The target is the SCP domain-containing protein from Clitoria ternatea.

Target sequence: MCYITLAQDSPEEYLDEHNKARAEVGVGPLKWNETIAAYALKYAKLMVEKNCDVAPSRGPYGESQALGVEMSGADAVTLWLSEKPNYELKSNKCVFGECSHYTQMVWRNSTDLGCASLKCPTVGVFIICNYSPPGNIKGETPY

Starting nanobody binder, numbered sequentially along the chain: DVQLVESGGGLVQPGGSLRLSCAASESIARYKFWAWYRQGPGEQRELVAVIFGERNTLYADSVKGRFTISRDNAKNMVYLLMSNLRPEDTAVYYCNRLFKDPWGQGTQVTVSS

Structure prediction before any mutation:
Amino acid sequence: MCYITLAQDSPEEYLDEHNKARAEVGVGPLKWNETIAAYALKYAKLMVEKNCDVAPSRGPYGESQALGVEMSGADAVTLWLSEKPNYELKSNKCVFGECSHYTQMVWRNSTDLGCASLKCPTVGVFIICNYSPPGNIKGETPY
Amino acid sequence: DVQLVESGGGLVQPGGSLRLSCAASESIARYKFWAWYRQGPGEQRELVAVIFGERNTLYADSVKGRFTISRDNAKNMVYLLMSNLRPEDTAVYYCNRLFKDPWGQGTQVTVSS
């Protein structure tokens, strides 16, 4: 029997920090998209079935994932936003480590967001957000 | 605004260790996230380590296995234990509530052969 805990985070819990960050760099807000959220939830259920041995979904959307004990949607977004200092606009490069969660968050041409979170018993909360159109196109700047 | 004071930096030889400390003007227990960043000359601040709650930790690939972030709510301190230090770890180190203003002055770590 697959153990699944339904998502309890509101769209605003994901959107607020995204849209604050987007406003700071002059790009328009994301809007919630139920079709993308359904995709995210379907994938999260698969991850719970695999006891959160997480892997990318490799679907048609931009994608960010997180896993953490007692992590909320807002917490995951805060963690992704923490990559901002790794990104340098002038060179359009991650000057350290990873910055792709941040650049996806502020990607000008991405207009829609859908996310889900599910508890993995004994492991933590799995959180996934998907974006359409996908961002992080090689050679393009996010803003 | 939370005021932050970093300490514990210094000059150390490659392979050495340091423990950085971060004191905050408010209780650190009020915030879920604490992080360490570093900034080398002419560079942007790099996220080094994050602690979320009491036990979720994330590290930059460049420091995994060598650095440990921790928090002690009773002492009201956030720490970064750095071991097996390398010259490329030379930087000013900052603690922060995950890239929120304001920042402290930081603490200089210099690793020289």

Every gain, loss or tie described here, like every structure, is a computed estimate rather than a measurement.

Design 1 carries Lys32→Asn/Phe99→Leu, in the binder's CDR1 and CDR3 loops. The starting binder, for now the running best, has no reliable placement on the target, so its residues have no known partners. True or false: this design is predicted to bind less well.

Result: True, predicted binding is weaker. The placement stays uncertain, so contacts cannot explain why. Both mutations are dropped.

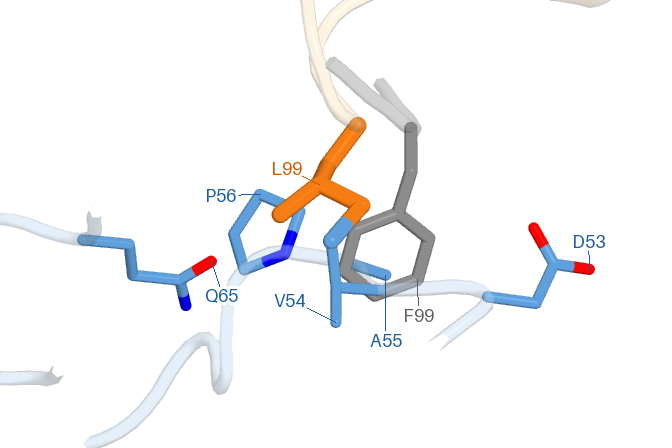
Phe99→Leu with target Asp53 to Pro56 and Gln65, the old binder overlaid on the new pose (old side chain gray, new one orange, target residues blue). These views use one predicted model apiece and draw its polar contacts as dashes; the text goes by what most predictions agree on, which may be fewer bonds.

Suppose design 2 introduces Asn56→Ser/Leu98→Thr, shortening a polar CDR2 side chain and adding a hydroxyl in CDR3. What would happen to predicted binding?

Result: It would probably weaken. No dependable pose emerges, and neither mutation can be blamed alone.

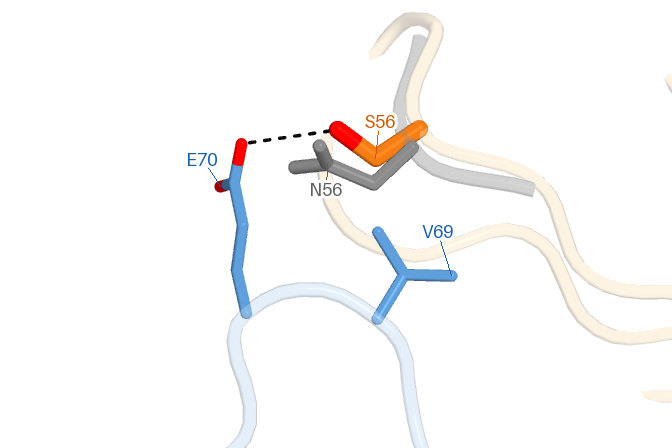
Asn56→Ser with target Val69 and Glu70, the old binder overlaid on the new pose.

Hypothetically, would design 3, with a larger CDR1 ring from Phe33→Trp, be worse or better at binding in the model?

Result: Worse, as modelled. Extra aromatic surface here does not settle the binder on a site, and Phe33 stays.

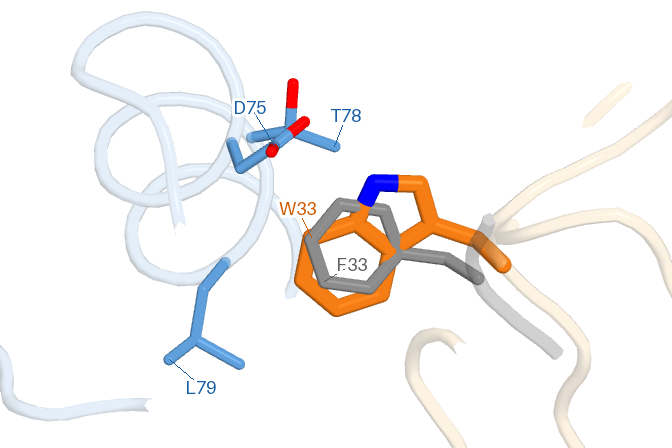
Phe33→Trp with target Asp75, Thr78 and Leu79.

Design 4 swaps two hydrophobic CDR3 residues for a positive charge and a flexible glycine. What happens to predicted binding if we go with Leu98→Arg/Phe99→Gly?

Result: Predicted binding gets weaker. The loop may miss its nonpolar surface, though there is no trustworthy structure to check this against.

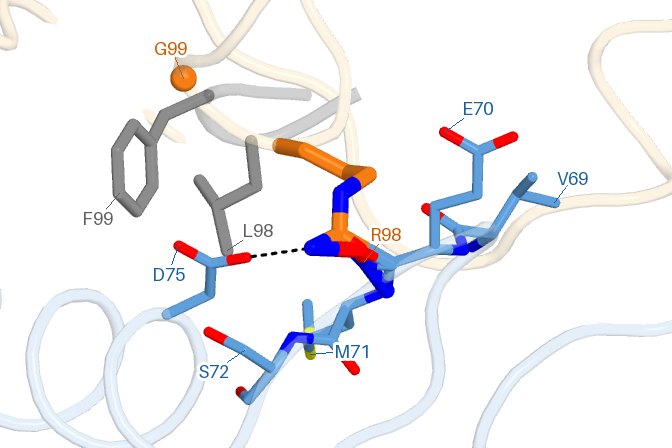
Leu98→Arg/Phe99→Gly with target Val69 to Ser72 and Asp75, the old binder overlaid on the new pose.

Is predicted binding worse or better in design 5, where Phe33→His/Phe52→Glu puts polar side chains in place of rings in CDR1 and CDR2?

Result: It is predicted to be worse. The pose is again unresolved, leaving the cause open.

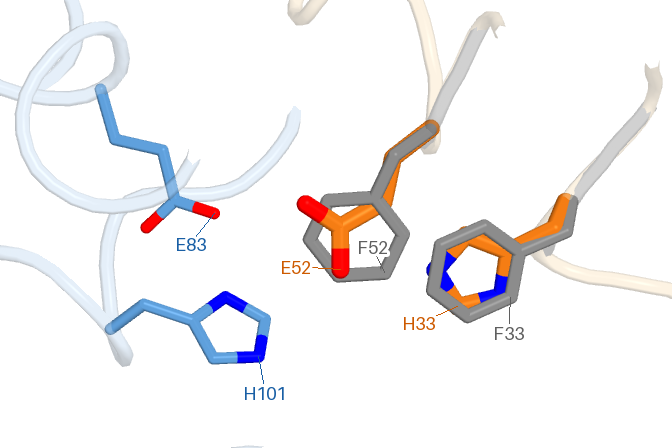
Phe33→His/Phe52→Glu with target Glu83 and His101, the old binder overlaid on the new pose.

Design 6 enlarges the CDR2 ring. True or false: with Phe52→Trp, the binder is no longer expected to bind as well as the running best.

Result: True, it is expected to bind less well. No firm contacts appear that would account for this.

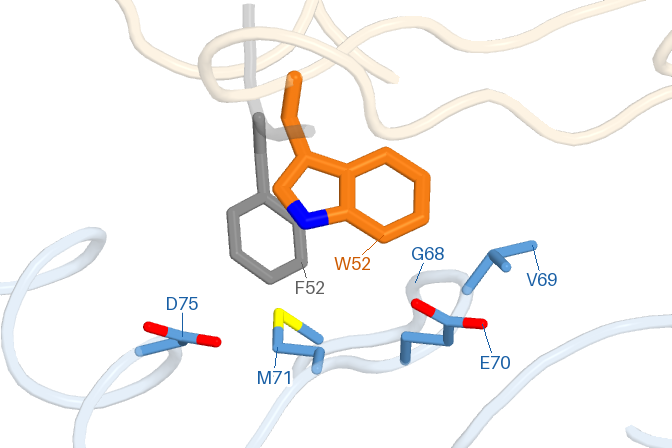
Phe52→Trp with target Gly68 to Met71 and Asp75.

Suppose design 7 instead places a long, positive side chain there, with Phe52→Arg. How would predicted binding respond?

Result: It would likely weaken. The binder still finds no clear position, and the starting sequence remains the running best.

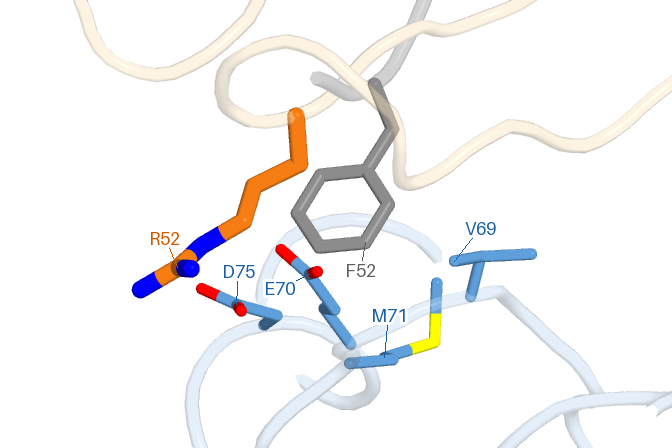
Phe52→Arg with target Val69, Glu70, Met71 and Asp75.

Design 8 puts two hydroxyls into CDR2 and one into CDR3, at positions with no established partners. Hypothetically, would Asn56→Ser/Leu58→Tyr/Phe99→Tyr make modelled binding worse or better?

Result: Better in the model, and a definite pose appears. Binder Ser56 hydrogen-bonds to the backbone of target Val69. Binder Tyr58 hydrogen-bonds to the backbone of target Leu67 and rests against target Leu79, while binder Tyr99 meets target Pro85. CDR2 thus seems to anchor on a target strand, with the rings covering nonpolar parts of a neighbouring helical stretch. Ser56 did not help in the company it had in design 2, and no single mutation can take the credit. All three enter the running best.

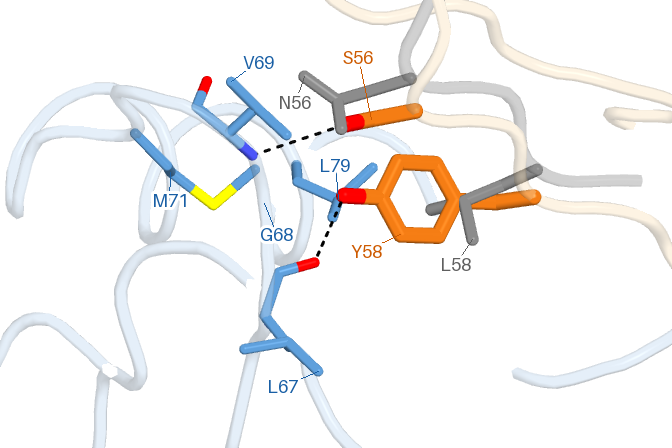
Asn56→Ser/Leu58→Tyr with target Leu67 to Val69, Met71 and Leu79.

In the running best, binder Phe33 lies against target Asp75, Thr78 and Leu79, and binder Ser56 bonds to the target's Val69 backbone. What happens to predicted binding if design 9 goes with Phe33→Leu/Ser56→Asp?

Result: Predicted binding gets much weaker, and the pose becomes unreliable. Leucine may cover the helix less fully than a flat ring, and aspartate may be repelled by target Glu70. Either could be responsible, and both are discarded.

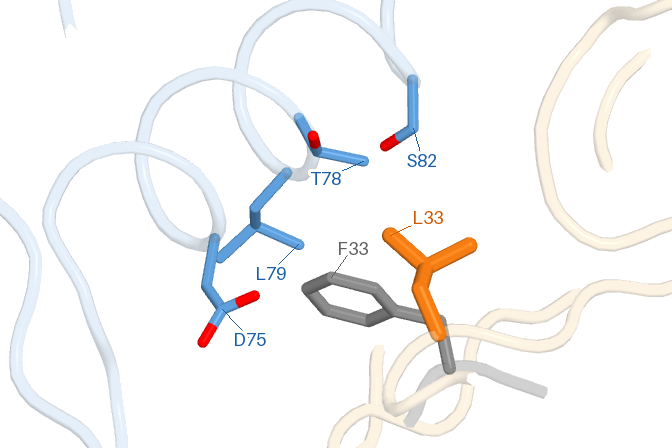
Phe33→Leu with target Asp75, Thr78, Leu79 and Ser82.

Design 10 alters Phe33 again, along with binder Phe52, which touches target Glu70, Met71 and Asp75. Is predicted binding worse or better with Phe33→His/Phe52→Tyr?

Result: Far worse by prediction, with no settled placement. Both positions keep a ring but gain polar atoms, which can be costly to bury without hydrogen-bond partners. This pair does not show which matters more.

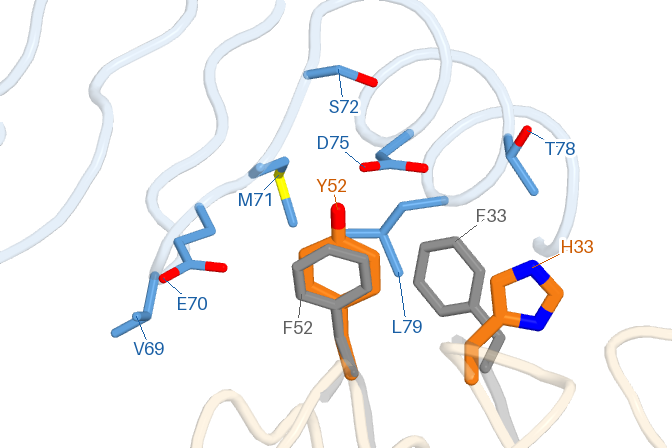
Phe33→His/Phe52→Tyr with target Val69 to Ser72, Asp75, Thr78 and Leu79, the variant overlaid on the earlier pose.

Binder Lys32 lies against target Asp75 and forms a salt bridge with it, and binder Phe52 touches the same aspartate. True or false: design 11, with Lys32→Tyr/Phe52→Val, is predicted to bind less well than the running best.

Result: True, predicted binding falls sharply and the pose is lost. Tyrosine cannot supply the charge, and valine is probably too short to span the ring's partners. Neither is kept.

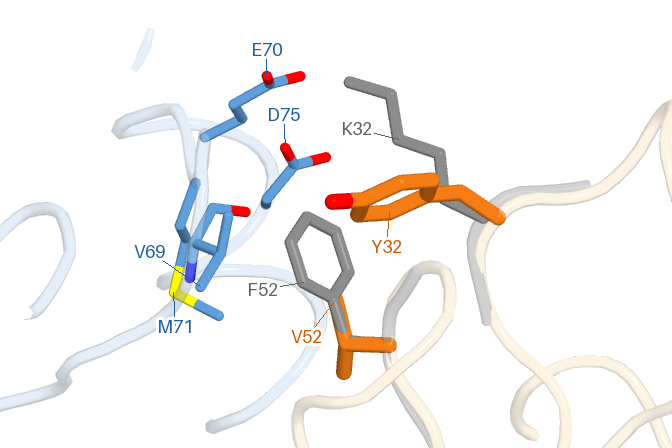
Lys32→Tyr/Phe52→Val with target Val69, Glu70, Met71 and Asp75, the variant overlaid on the earlier pose.

Binder Leu98, in CDR3, touches Ser82 on the target's helix. Suppose design 12 introduces its isomer, with Leu98→Ile. What would happen to predicted binding?

Result: It would probably weaken, and the model can no longer place the binder with assurance. Isoleucine has the same size but branches closer to the backbone, so shape seems to matter here as well as hydrophobicity. Leu98 stays.

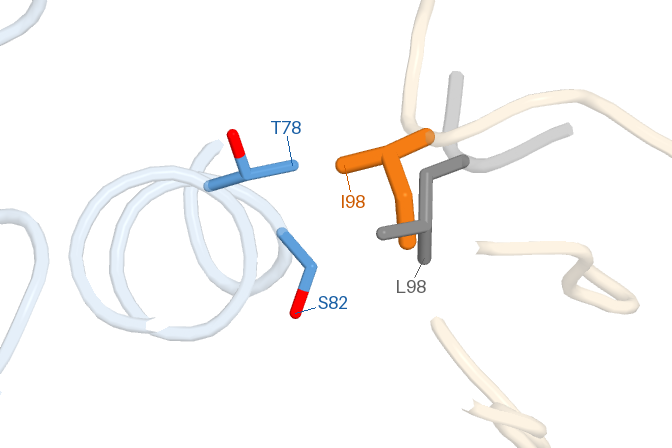
Leu98→Ile with target Thr78 and Ser82.

Design 13 removes the hydroxyl from binder Ser56, the residue hydrogen-bonded to the target's Val69 backbone. Hypothetically, would Ser56→Ala make predicted binding worse or better?

Result: Better, the model predicts, and the binder shifts position. Binder Ala56 sits against target Glu70, and binder Thr57 now pairs backbone to backbone with target Val69. In the binder's framework, Gln44 gains hydrogen bonds to the backbone of target Val95 and Gly97. Some contacts go: binder Phe33 leaves target Asp75, binder Glu46 leaves target Phe96, and binder Phe52 leaves target Glu70.

A small nonpolar side chain may let CDR2 settle against the strand, trading one hydrogen bond for a better overall fit. That would also be consistent with the poorer showing of the aspartate design. Ala56 joins the running best.

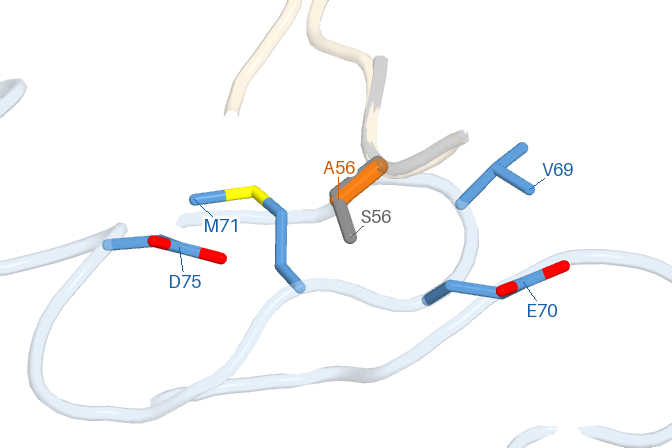
Ser56→Ala with target Val69, Glu70, Met71 and Asp75, the old binder overlaid on the new pose.

Binder Tyr58 now contacts target Leu79, and binder Tyr99 contacts target Pro85. What happens to predicted binding if design 14 goes with Tyr58→Phe/Tyr99→Lys?

Result: Predicted binding gets far weaker. Binder Phe58 still reaches target Leu79, but Lys99 finds no lasting partner, and binder Gln44 loses its bond to target Val95. A charged, flexible chain plausibly makes a poor cover for proline, although the missing hydroxyl at position 58 may contribute too. Both are rejected.

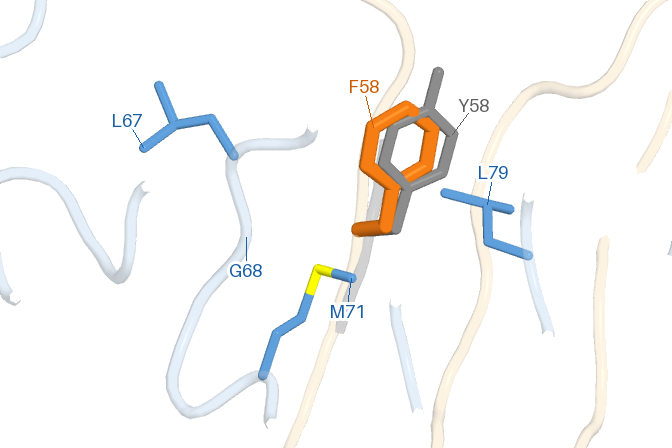
Tyr58→Phe with target Leu67, Gly68, Met71 and Leu79.

In the running best, binder Leu98 touches target Thr78 and Ser82, while binder Tyr99 still meets target Pro85. Is predicted binding worse or better in design 15, which exchanges the two through Leu98→Tyr/Tyr99→Leu?

Result: The prediction is better. Binder Tyr98 keeps target Thr78 and Ser82 and adds Leu81, while binder Leu99 keeps target Pro85 and adds Ser82. Binder Phe33 also picks up target Ser82, and binder Phe52 picks up target Leu79. The pair appears to fit the helical surface more fully, with the ring reaching further than leucine did. Leu99 was also in the unsuccessful design 1, so its value may depend on its company. Both carry forward.

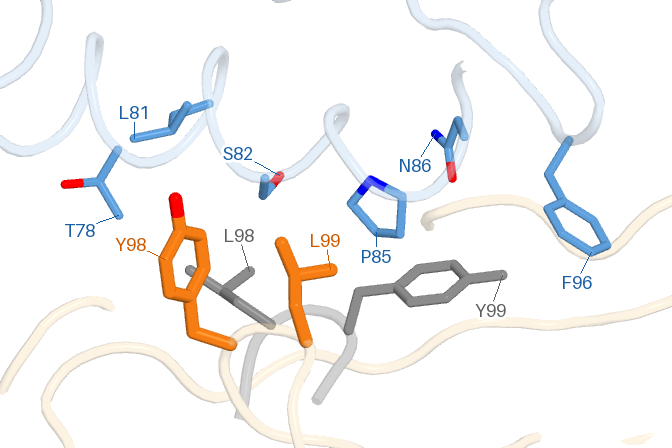
Leu98→Tyr/Tyr99→Leu with target Thr78, Leu81, Ser82, Pro85, Asn86 and Phe96.

Neither binder Tyr31 in CDR1 nor binder Lys100 in CDR3 touches the target consistently. True or false: design 16, with Tyr31→Ser/Lys100→Gly, is no longer expected to bind as well as the running best.

Result: False; it is expected to bind better. The new residues make no persistent contact either, so the interface offers no explanation. Smaller side chains might help the adjacent residues position themselves, but that is conjecture. This becomes the running best.

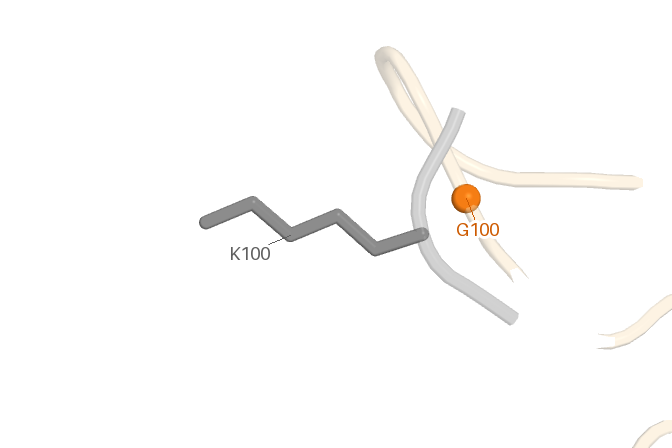
Lys100→Gly, with no target residue near enough to be drawn.

Binder Phe52 now nestles against target Met71, Asp75 and Leu79. Suppose design 17 adds a hydroxyl to it, with Phe52→Tyr alone. What would happen to predicted binding?

Result: It would probably weaken greatly, and the pose is no longer dependable. The site may have neither room nor a partner for the hydroxyl. Designs with tryptophan, arginine, glutamate or valine here also fared worse, which suggests a need for both the size and the nonpolar character of phenylalanine. Phe52 stays.

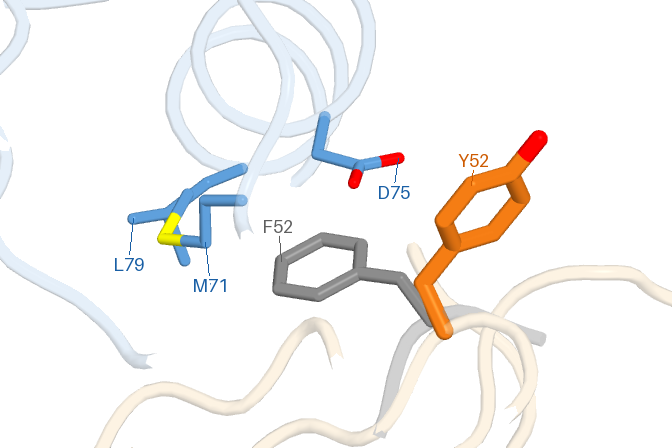
Phe52→Tyr with target Met71, Asp75 and Leu79, the variant overlaid on the earlier pose.

Binder Lys32 holds its salt bridge to target Asp75, and binder Thr57 pairs with the target's Val69 backbone. Hypothetically, would design 18, with Lys32→Arg/Thr57→Gln, be worse or better at binding in the model?

Result: Much worse, as modelled, with no clear placement. Arginine keeps the charge and glutamine keeps the backbone groups, so shape is a likelier cause. The broader arginine tip may fit poorly, or losing the strand-favoring threonine may loosen CDR2. Neither is kept.

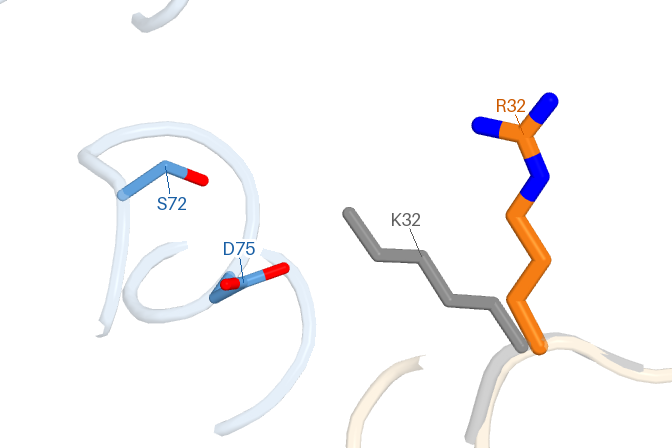
Lys32→Arg with target Ser72 and Asp75, the variant overlaid on the earlier pose.

The best overall is design 16, which carries Tyr31→Ser/Asn56→Ala/Leu58→Tyr/Leu98→Tyr/Phe99→Leu/Lys100→Gly relative to the start. It is predicted to bind far better than the starting binder, through a confidently modelled interface.

Its sequence: DVQLVESGGGLVQPGGSLRLSCAASESIARSKFWAWYRQGPGEQRELVAVIFGERATYYADSVKGRFTISRDNAKNMVYLLMSNLRPEDTAVYYCNRYLGDPWGQGTQVTVSS

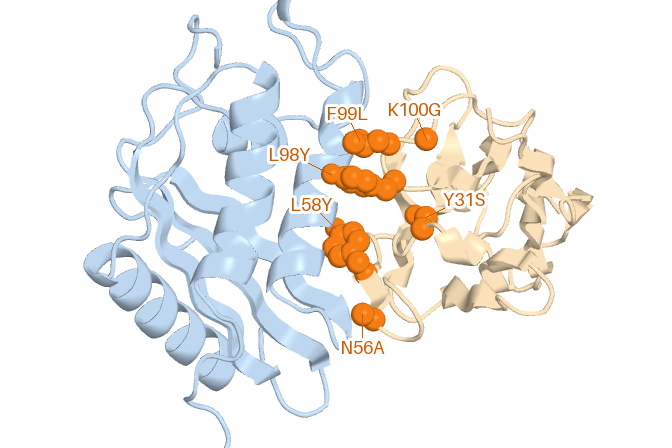
The whole final complex, with the target pale blue, the binder pale orange and side chains that differ from the start as orange spheres.

The predictions favor a binder that covers the target's helical surface from Asp75 to Pro85 with well-fitted aromatic and nonpolar side chains. That means Phe33 on target Thr78 and Ser82, and Phe52 on target Met71, Asp75 and Leu79. It also means Tyr58 on target Leu79, Tyr98 on target Thr78, Leu81 and Ser82, and Leu99 on target Ser82 and Pro85.

Alongside that surface, they favor a small alanine at binder position 56, which lies against target Glu70 while binder Thr57 pairs with the target's Val69 backbone. Positive binder residues answer the target's acids, Lys32 bridging to Asp75 and Arg55 to Glu70, and framework Gln44 rests on target Phe96. Arg55 and Gln44 were never varied. Small residues at binder positions 31 and 100 are favored as a pair, without touching the target.

The clearest things to avoid, by these predictions, are replacing binder Phe52, even with tyrosine, and putting isoleucine at position 98. Every design that replaced Phe33, Lys32 or Thr57, or put a charge at 56, 98 or 99, also lost ground, though nearly all of those changes came in pairs and cannot be judged alone.